Scientist: The target is a GGDEF domain-containing protein from Aeromonas caviae, possibly just one domain of it: MLLLDVDHFKKVNDQLGHHVGDSVLTGVAQCIEEQLRSLDRVGRNGGEEFLVLLPDTLLGEAVEVAERIRLAVACLEIEGVPADHPIHISIGCAQYKPEDDNLGELVRRADEAMYEAKLAGRNRVMTAR

The starting design is a 90-residue minibinder: RKNSEPVARSSVREGNVFISIFALRIRKKVMVGLLFVDYETGAWTIEEFKVPKERAKTLEEILEVMREIYEEYEEEMRERVEEAVEARRQ

Predicted complex (target, then binder):
Amino acid sequence: MLLLDVDHFKKVNDQLGHHVGDSVLTGVAQCIEEQLRSLDRVGRNGGEEFLVLLPDTLLGEAVEVAERIRLAVACLEIEGVPADHPIHISIGCAQYKPEDDNLGELVRRADEAMYEAKLAGRNRVMTAR
Amino acid sequence: RKNSEPVARSSVREGNVFISIFALRIRKKVMVGLLFVDYETGAWTIEEFKVPKERAKTLEEILEVMREIYEEYEEEMRERVEEAVEARRQ
Repeated sequence: MLLLDVDHFKKVNDQLGHHVGDSVLTGVAQCIEEQLRSLDRVGRNGGEEFLVLLPDTLLGEAVEVAERIRLAVACLEIEGVPADHPIHISIGCAQYKPEDDNLGELVRRADEAMYEAKLAGRNRVMTAR
Repeated sequence: RKNSEPVARSSVREGNVFISIFALRIRKKVMVGLLFVDYETGAWTIEEFKVPKERAKTLEEILEVMREIYEEYEEEMRERVEEAVEARRQ
């Protein structure tokens, strides 16, 4: 499972306008969908936050999917976004554990990893422990 | 019209290490990623490469670039993931 958050999204809206911010979210959503298989699922988990489910996927494959998404987003060309200020995302990656009593625990671990990605400087993937 | 498109990938597991090399076409560019992940600790490392336009015209050319990258950087990337494993264990 992946939790993804658009880096500095409030700044995008504040400096470039909500119209550009909406275009950023649309472009990011498209980048995510382009990296997924038919059984994978993506949904919004908040305003600038996305949740991705990867059935039957081991940690290495999940990190690869996350890195493909991150690279694709960093290369997005969106009208209104300066080429010298590309859009980045921070991603938390968690693999299901038998100790997870429900989906909420899996989400919590991915969220902690995403928070660590932001603290480490953003524009990166972090794996949950 | 897609913003990005997977072009090619190859992966293998050697013991506890997952190794993947992949290529993406992103608009007018082709990018290659070389990824090492340790399954035991979850530690990982990646290196990114831009394929020169003159070598990104055909799938055969892109696959050749991917092979060259793997051969040139494999040992360095193994060392980097081992360093990441040690850092995560501390």

Where do they meet?

Colleague: The binder's strands lie across the target helix running from about Leu59 to Cys75. Its N-terminus reaches target Gln30, Glu34 and Gln35, while its fourth strand and its helix meet the target's C-terminal stretch, Val125 to Arg129. All the structures and binding effects here are computed, not measured.

Scientist: What happens with K2F and V37H together?

Colleague: Predicted affinity falls sharply. Binder Lys2, in the N-terminal loop, originally rests against target Glu34, and Val37, on the third strand, against target Gly60 and Val63. The variant cannot be placed reliably, so its contacts are unknown. The start remains our baseline, the best design so far.

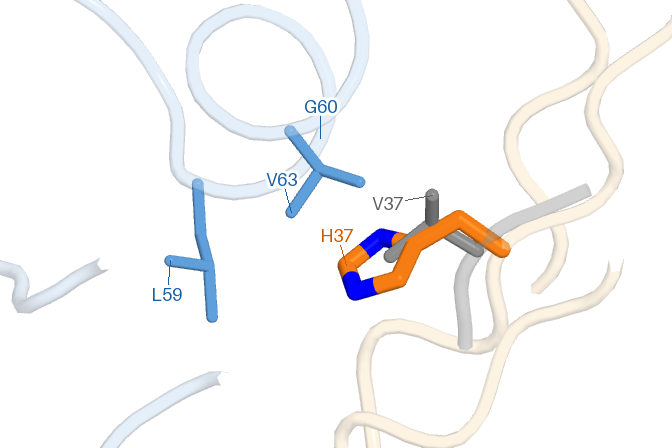
V37H beside target Leu59, Gly60 and Val63, with the old side chain gray, the new one orange and target residues blue. Only one of the repeated predictions is pictured each time, with dashes for its possible hydrogen bonds; the description keeps to bonds found in a majority of the models.

Scientist: And K2F alone?

Colleague: It is expected to hurt, though less than the pair, and again the binding geometry is uncertain. Phenylalanine removes a positive charge beside target Glu34, which may explain the cost. The pair's extra penalty suggests that histidine is too bulky or polar for binder position 37.

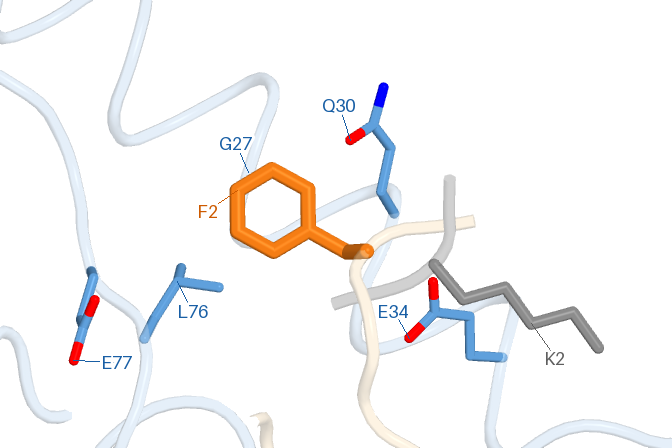
K2F with target Gly27, Gln30, Glu34, Leu76 and Glu77.

Scientist: What about S20V, on the second strand?

Colleague: The predicted effect is strongly negative. Binder Ser20 hydrogen-bonds to target Glu64, and valine has no hydroxyl to offer. No dependable structure emerges, but covering a carboxylate while removing its partner is a plausible cause.

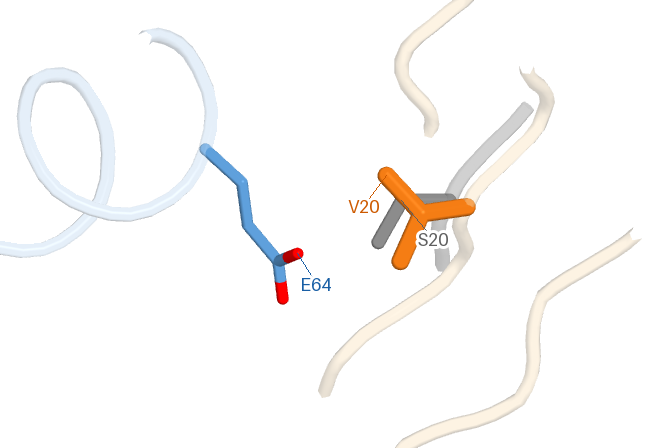
S20V next to target Glu64.

Scientist: How do N3L and I46V fare?

Colleague: Predicted affinity rises, and both enter the baseline. In the binder's loop, Leu3 gives up asparagine's hydrogen bond to target Gln30 but lies against Gly27, Gln30 and Cys31, keeping the Leu76 contact and the backbone bond to Glu34. On the fourth strand, Val46 touches target Glu67 as isoleucine does. Leucine's broader packing is the likelier cause, though neither change appears alone.

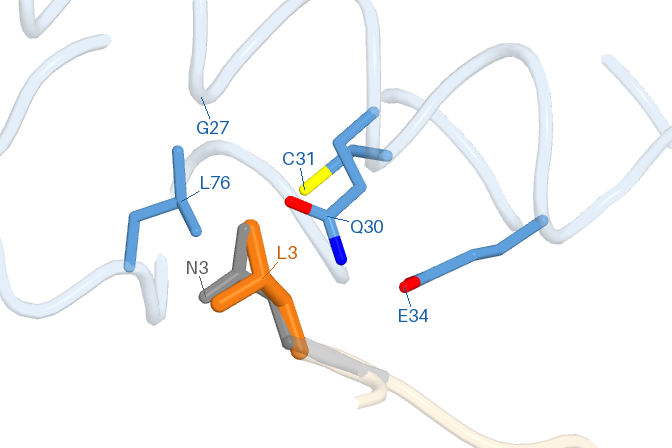
N3L among target Gly27, Gln30, Cys31, Glu34 and Leu76.

Scientist: On that baseline, what do F18A and V37R do?

Colleague: The variant is predicted to bind far worse, with no trustworthy placement. In the baseline, second-strand Phe18 covers target Gly60 and Glu61, and binder Val37 meets target Leu59, Gly60 and Val63. Alanine removes most of that cover, while arginine brings a long, charged chain to a nonpolar patch. Either could be responsible.

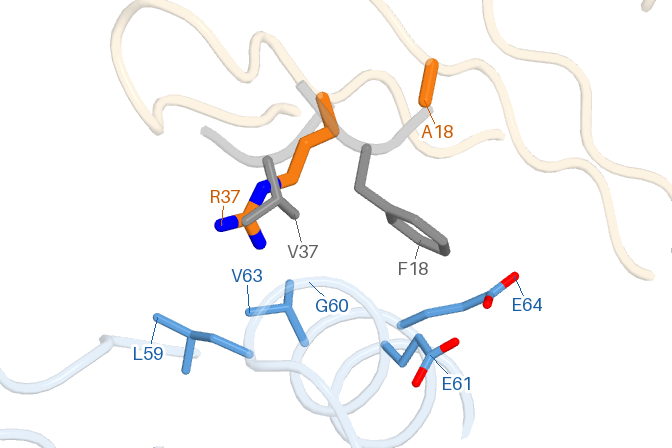
V37R and F18A with target Leu59, Gly60, Glu61, Val63 and Glu64.

Scientist: And M31K, on the third strand?

Colleague: That is predicted to be deleterious. Binder Met31 only grazes target Cys75, and lysine makes fuller contact, but binder Ile26 loses its contact with target Ala72. A charge may be unsettling this nonpolar neighborhood.

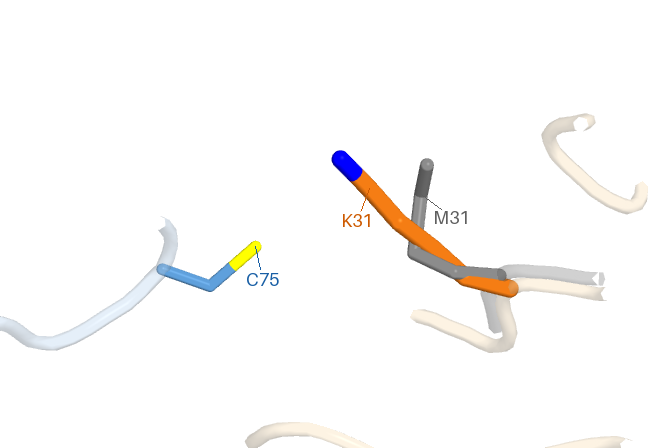
M31K beside target Cys75.

Scientist: What does the loop change R27H do?

Colleague: It is expected to help, and it joins the baseline. Binder His27 loses arginine's salt bridge to target Glu77, but still touches that residue, bonds to its backbone, and now also rests on Leu76. The compact ring may fit this target loop well enough to offset both the lost bridge and binder Leu3 slipping off target Cys31.

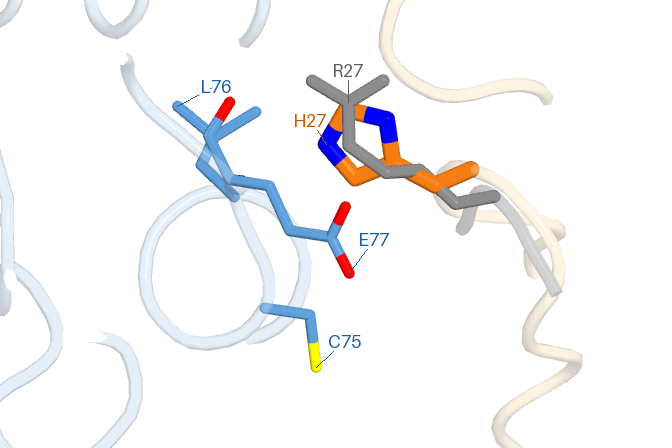
R27H with target Cys75, Leu76 and Glu77.

Scientist: Suppose the step is L3F with V37K.

Colleague: Predicted affinity falls steeply, and the variant's position on the target is unresolved. Phenylalanine might crowd binder Leu3's place by target Gly27, Gln30 and Leu76. Lysine, like histidine and arginine before it, puts a larger polar group where binder Val37 meets target Gly60 and Val63. That pattern is suggestive, but the two effects cannot be separated.

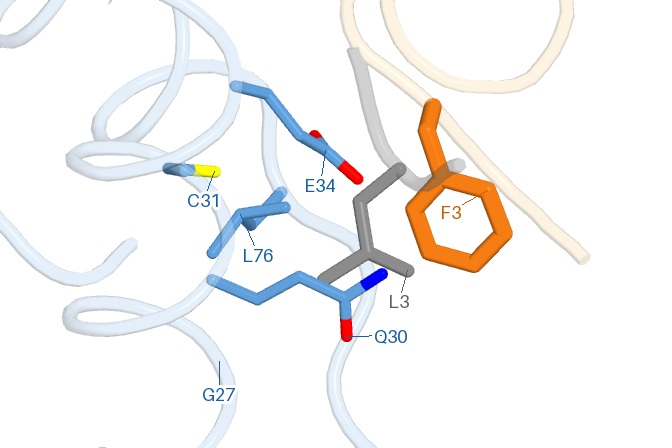
L3F, with the variant laid onto the earlier design's pose, near target Gly27, Gln30, Cys31, Glu34 and Leu76.

Scientist: What about R88E, in the binder's helix?

Colleague: The predicted effect is negative. Binder Arg88 sits near target Arg129, so reversing its charge looks attractive. Yet it also lies against that residue and hydrogen-bonds along target Thr127, Ala128 and Arg129, whereas Glu88 holds no lasting contact. Binder Phe18 also leaves target Glu61. These losses apparently outweigh new bonds from binder Tyr39 and Trp44 to target Gly60 and Thr127.

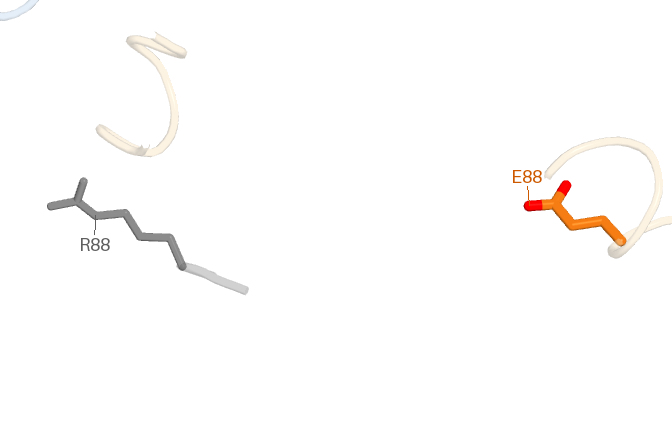
R88E, with the old binder laid onto the new pose and no target residue near enough to draw.

Scientist: And W44H, on the fourth strand?

Colleague: Predicted affinity rises sharply, making this the new baseline. Binder Trp44 spreads over target Val63, Glu67, Val125 and Thr127. Histidine keeps only the two valines but adds a hydrogen bond to the backbone of Val125. A smaller ring that satisfies a backbone polar group seems to suit this spot better than broad coverage.

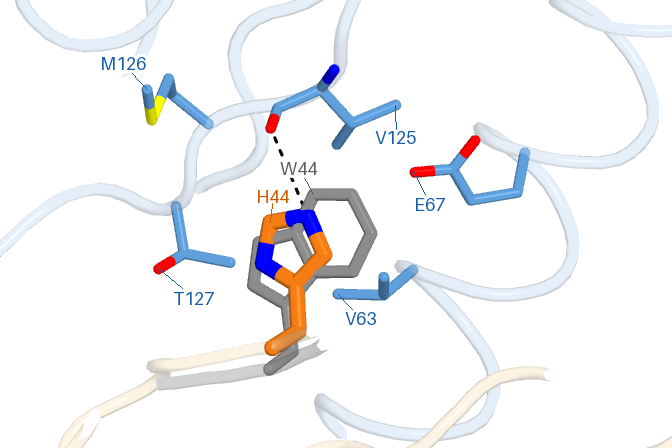
W44H with target Val63, Glu67, Val125, Met126 and Thr127.

Scientist: What if the second strand takes L24A and I26F?

Colleague: The pair is expected to hurt badly. Binder Leu24 lies on target Arg68 and Leu71, and alanine reaches neither. Binder Phe26 adds target Leu71 to isoleucine's contacts with Ala72 and Cys75, but binder Lys2, Leu3 and His27 lose their packing against target Glu34, Gly27 and Leu76, respectively. Moving bulk along the strand may disturb how this whole side sits.

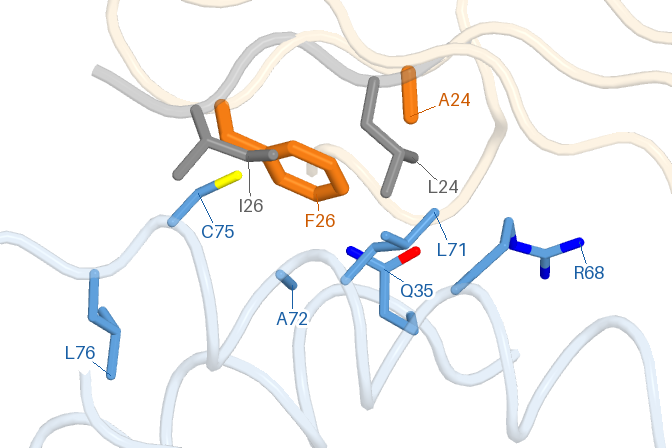
I26F and L24A with target Gln35, Arg68, Leu71, Ala72, Cys75 and Leu76.

Scientist: How about R1Y and K2E at the N-terminus?

Colleague: That design is predicted to bind worse. Binder Arg1's backbone bond to target Gln30 and binder Lys2's packing against target Glu34 both dwindle to glancing contacts. Removing positive charges and placing a carboxylate near that glutamate probably discourages a close approach.

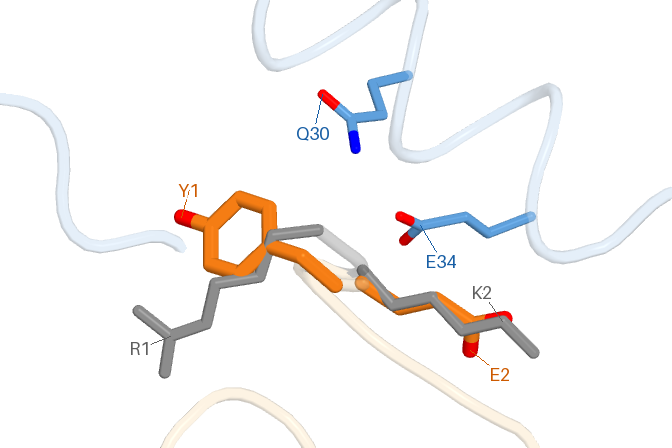
R1Y and K2E beside target Gln30 and Glu34.

Scientist: What comes of L3M, R9P and H44Y?

Colleague: A large fall in predicted affinity. Binder Met3 keeps leucine's contacts, and Tyr44 keeps histidine's while adding target Thr127 and a hydrogen bond to Glu67. Binder Pro9, however, loses arginine's salt bridge to target Glu64. Proline also lacks the amide hydrogen used in strand pairing, so this first-strand change is the main suspect, though it is not isolated.

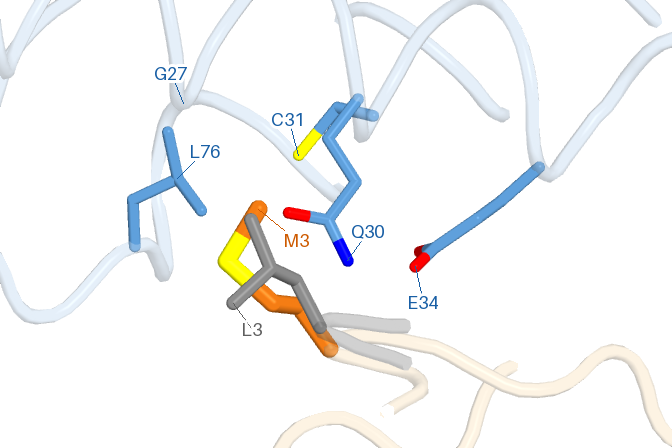
L3M among target Gly27, Gln30, Cys31, Glu34 and Leu76.

Scientist: And M31Q with A43Y?

Colleague: Together they are predicted to be deleterious. Binder Gln31 touches target Leu71 and Cys75, as methionine does in this baseline, while fourth-strand Tyr43 loses alanine's faint contact with target Thr127. Binder Val37 and Tyr39 gain contacts at target Leu59 and Gly60, but binder Arg88 loses its bonds to target Thr127 and its packing against Arg129. That indirect loss may be the cost.

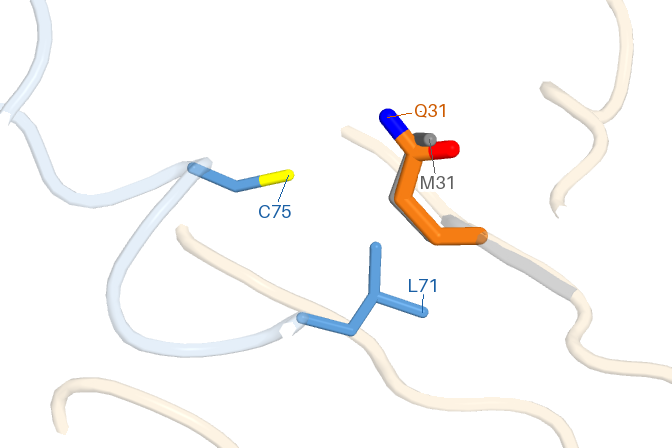
M31Q with target Leu71 and Cys75.

Scientist: What about a step combining S4V, H27N and H44F?

Colleague: Predicted affinity falls. First-strand Val4 keeps the backbone bond to target Glu34 and reaches Ala72, but loses serine's side-chain bonds to Glu34 and Gln35. Binder Asn27 bonds to target Glu77 but leaves Leu76. Binder Phe44 adds target Thr127 to the valine contacts but cannot bond to the Val125 backbone. Each change gives something up, so any could contribute.

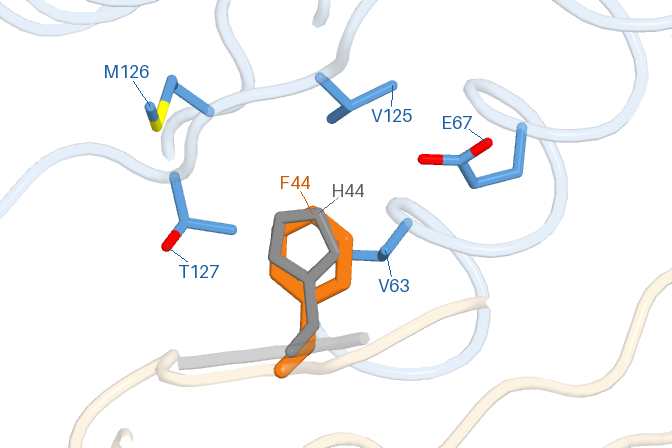
H44F with target Val63, Glu67, Val125, Met126 and Thr127.

Scientist: How do P6L, F22Y and Y39V turn out?

Colleague: The predicted effect is positive, and all three are carried forward. First-strand Pro6 only brushes target Glu34 and Gln35, whereas leucine settles against Arg68. Second-strand Tyr22 keeps target Glu64 and Arg68 but loses Glu67, and loop residue Val39 largely withdraws from target Leu59 and Gly60. Leucine's new contact, or a more regular strand without proline, could explain the gain, but the credit belongs to the set.

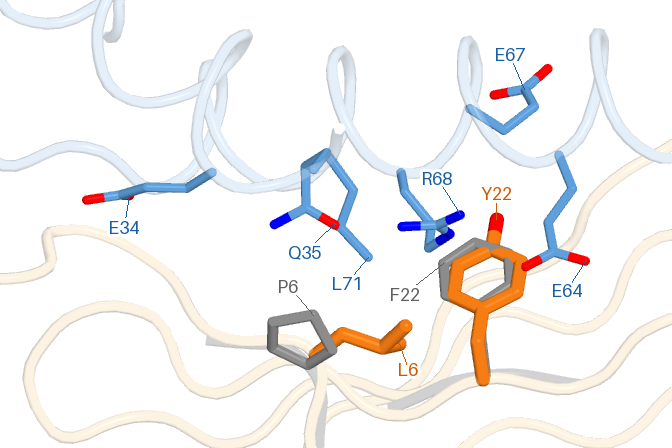
F22Y and P6L with target Glu34, Gln35, Glu64, Glu67, Arg68 and Leu71.

Scientist: And E5H, on the first strand?

Colleague: It is predicted to be neutral, so the baseline stays. Either side chain only skims target Gln35, which fits a position contributing little to the interface.

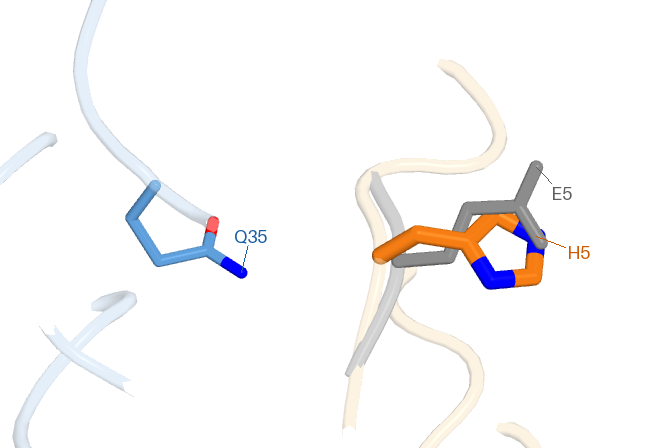
E5H near target Gln35.

Scientist: What do H27R and K28D do?

Colleague: Predicted affinity is about unchanged, and neither is kept. Binder Arg27 regains the salt bridge to target Glu77 but gives up Leu76 and the backbone bond. Binder position 28 stays clear of the target either way. Meanwhile binder Lys29 gains target Cys75, and binder Ile26 loses target Ala72. The contacts do not explain why histidine's earlier advantage disappears here.

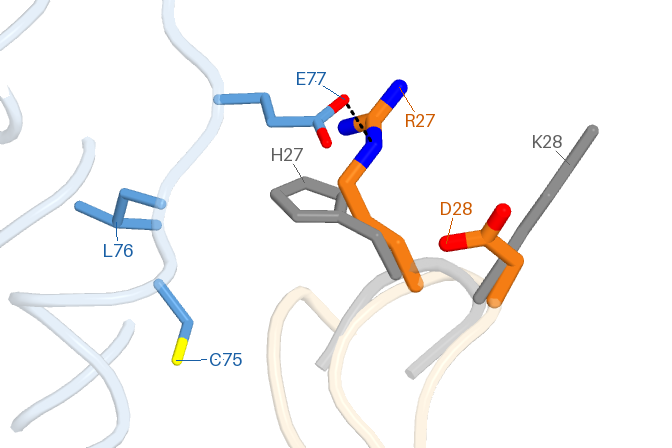
H27R and K28D with target Cys75, Leu76 and Glu77.

Scientist: Which design comes out best overall?

Colleague: The one carrying N3L, P6L, F22Y, R27H, Y39V, W44H and I46V, which is predicted to bind far better than the start and has a confidently modelled interface: RKLSELVARSSVREGNVFISIYALRIHKKVMVGLLFVDVETGAHTVEEFKVPKERAKTLEEILEVMREIYEEYEEEMRERVEEAVEARRQ

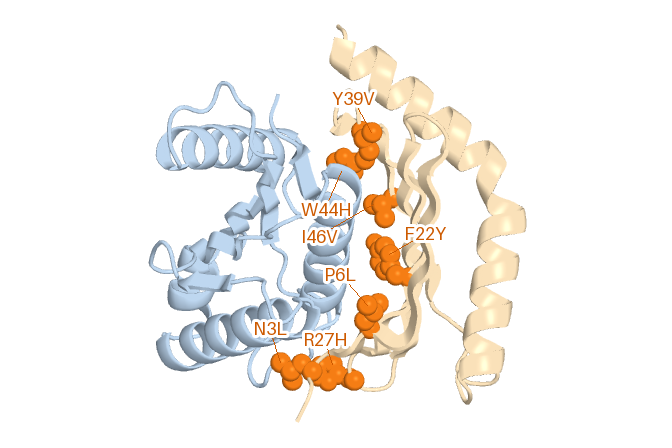
The whole final complex, with the target pale blue, the binder pale orange and side chains that differ from the start as orange spheres.

Scientist: So what does this target want from a binder?

Colleague: The predictions favor a sheet with well-fitted nonpolar side chains along the target helix: binder Phe18 and a small Val37 near target Gly60, and binder Leu24 and Ile26 along target Arg68 to Cys75. Leucines at binder positions 3 and 6 extend that packing, though both arrive with other changes.

They also favor specific polar partners. Binder Ser20 and Arg9 engage target Glu64, binder Ser4 meets target Glu34 and Gln35, and binder Arg88 holds the target's C-terminus. Histidine at binder position 44, combining packing with a bond to the target Val125 backbone, gives the largest predicted gain from a single change. Histidine also suits binder position 27, though its advantage may depend on context.

Scientist: And what should a design avoid?

Colleague: The predictions disfavor large polar residues at binder position 37, valine at 20, lysine at 31, glutamate at 88 and the replacements tried for Lys2. Combined changes also caution against proline at 9 and shifting bulk from 24 to 26. Several variants gain a contact while losing others elsewhere and are predicted to bind worse, so each change needs judging across the whole interface.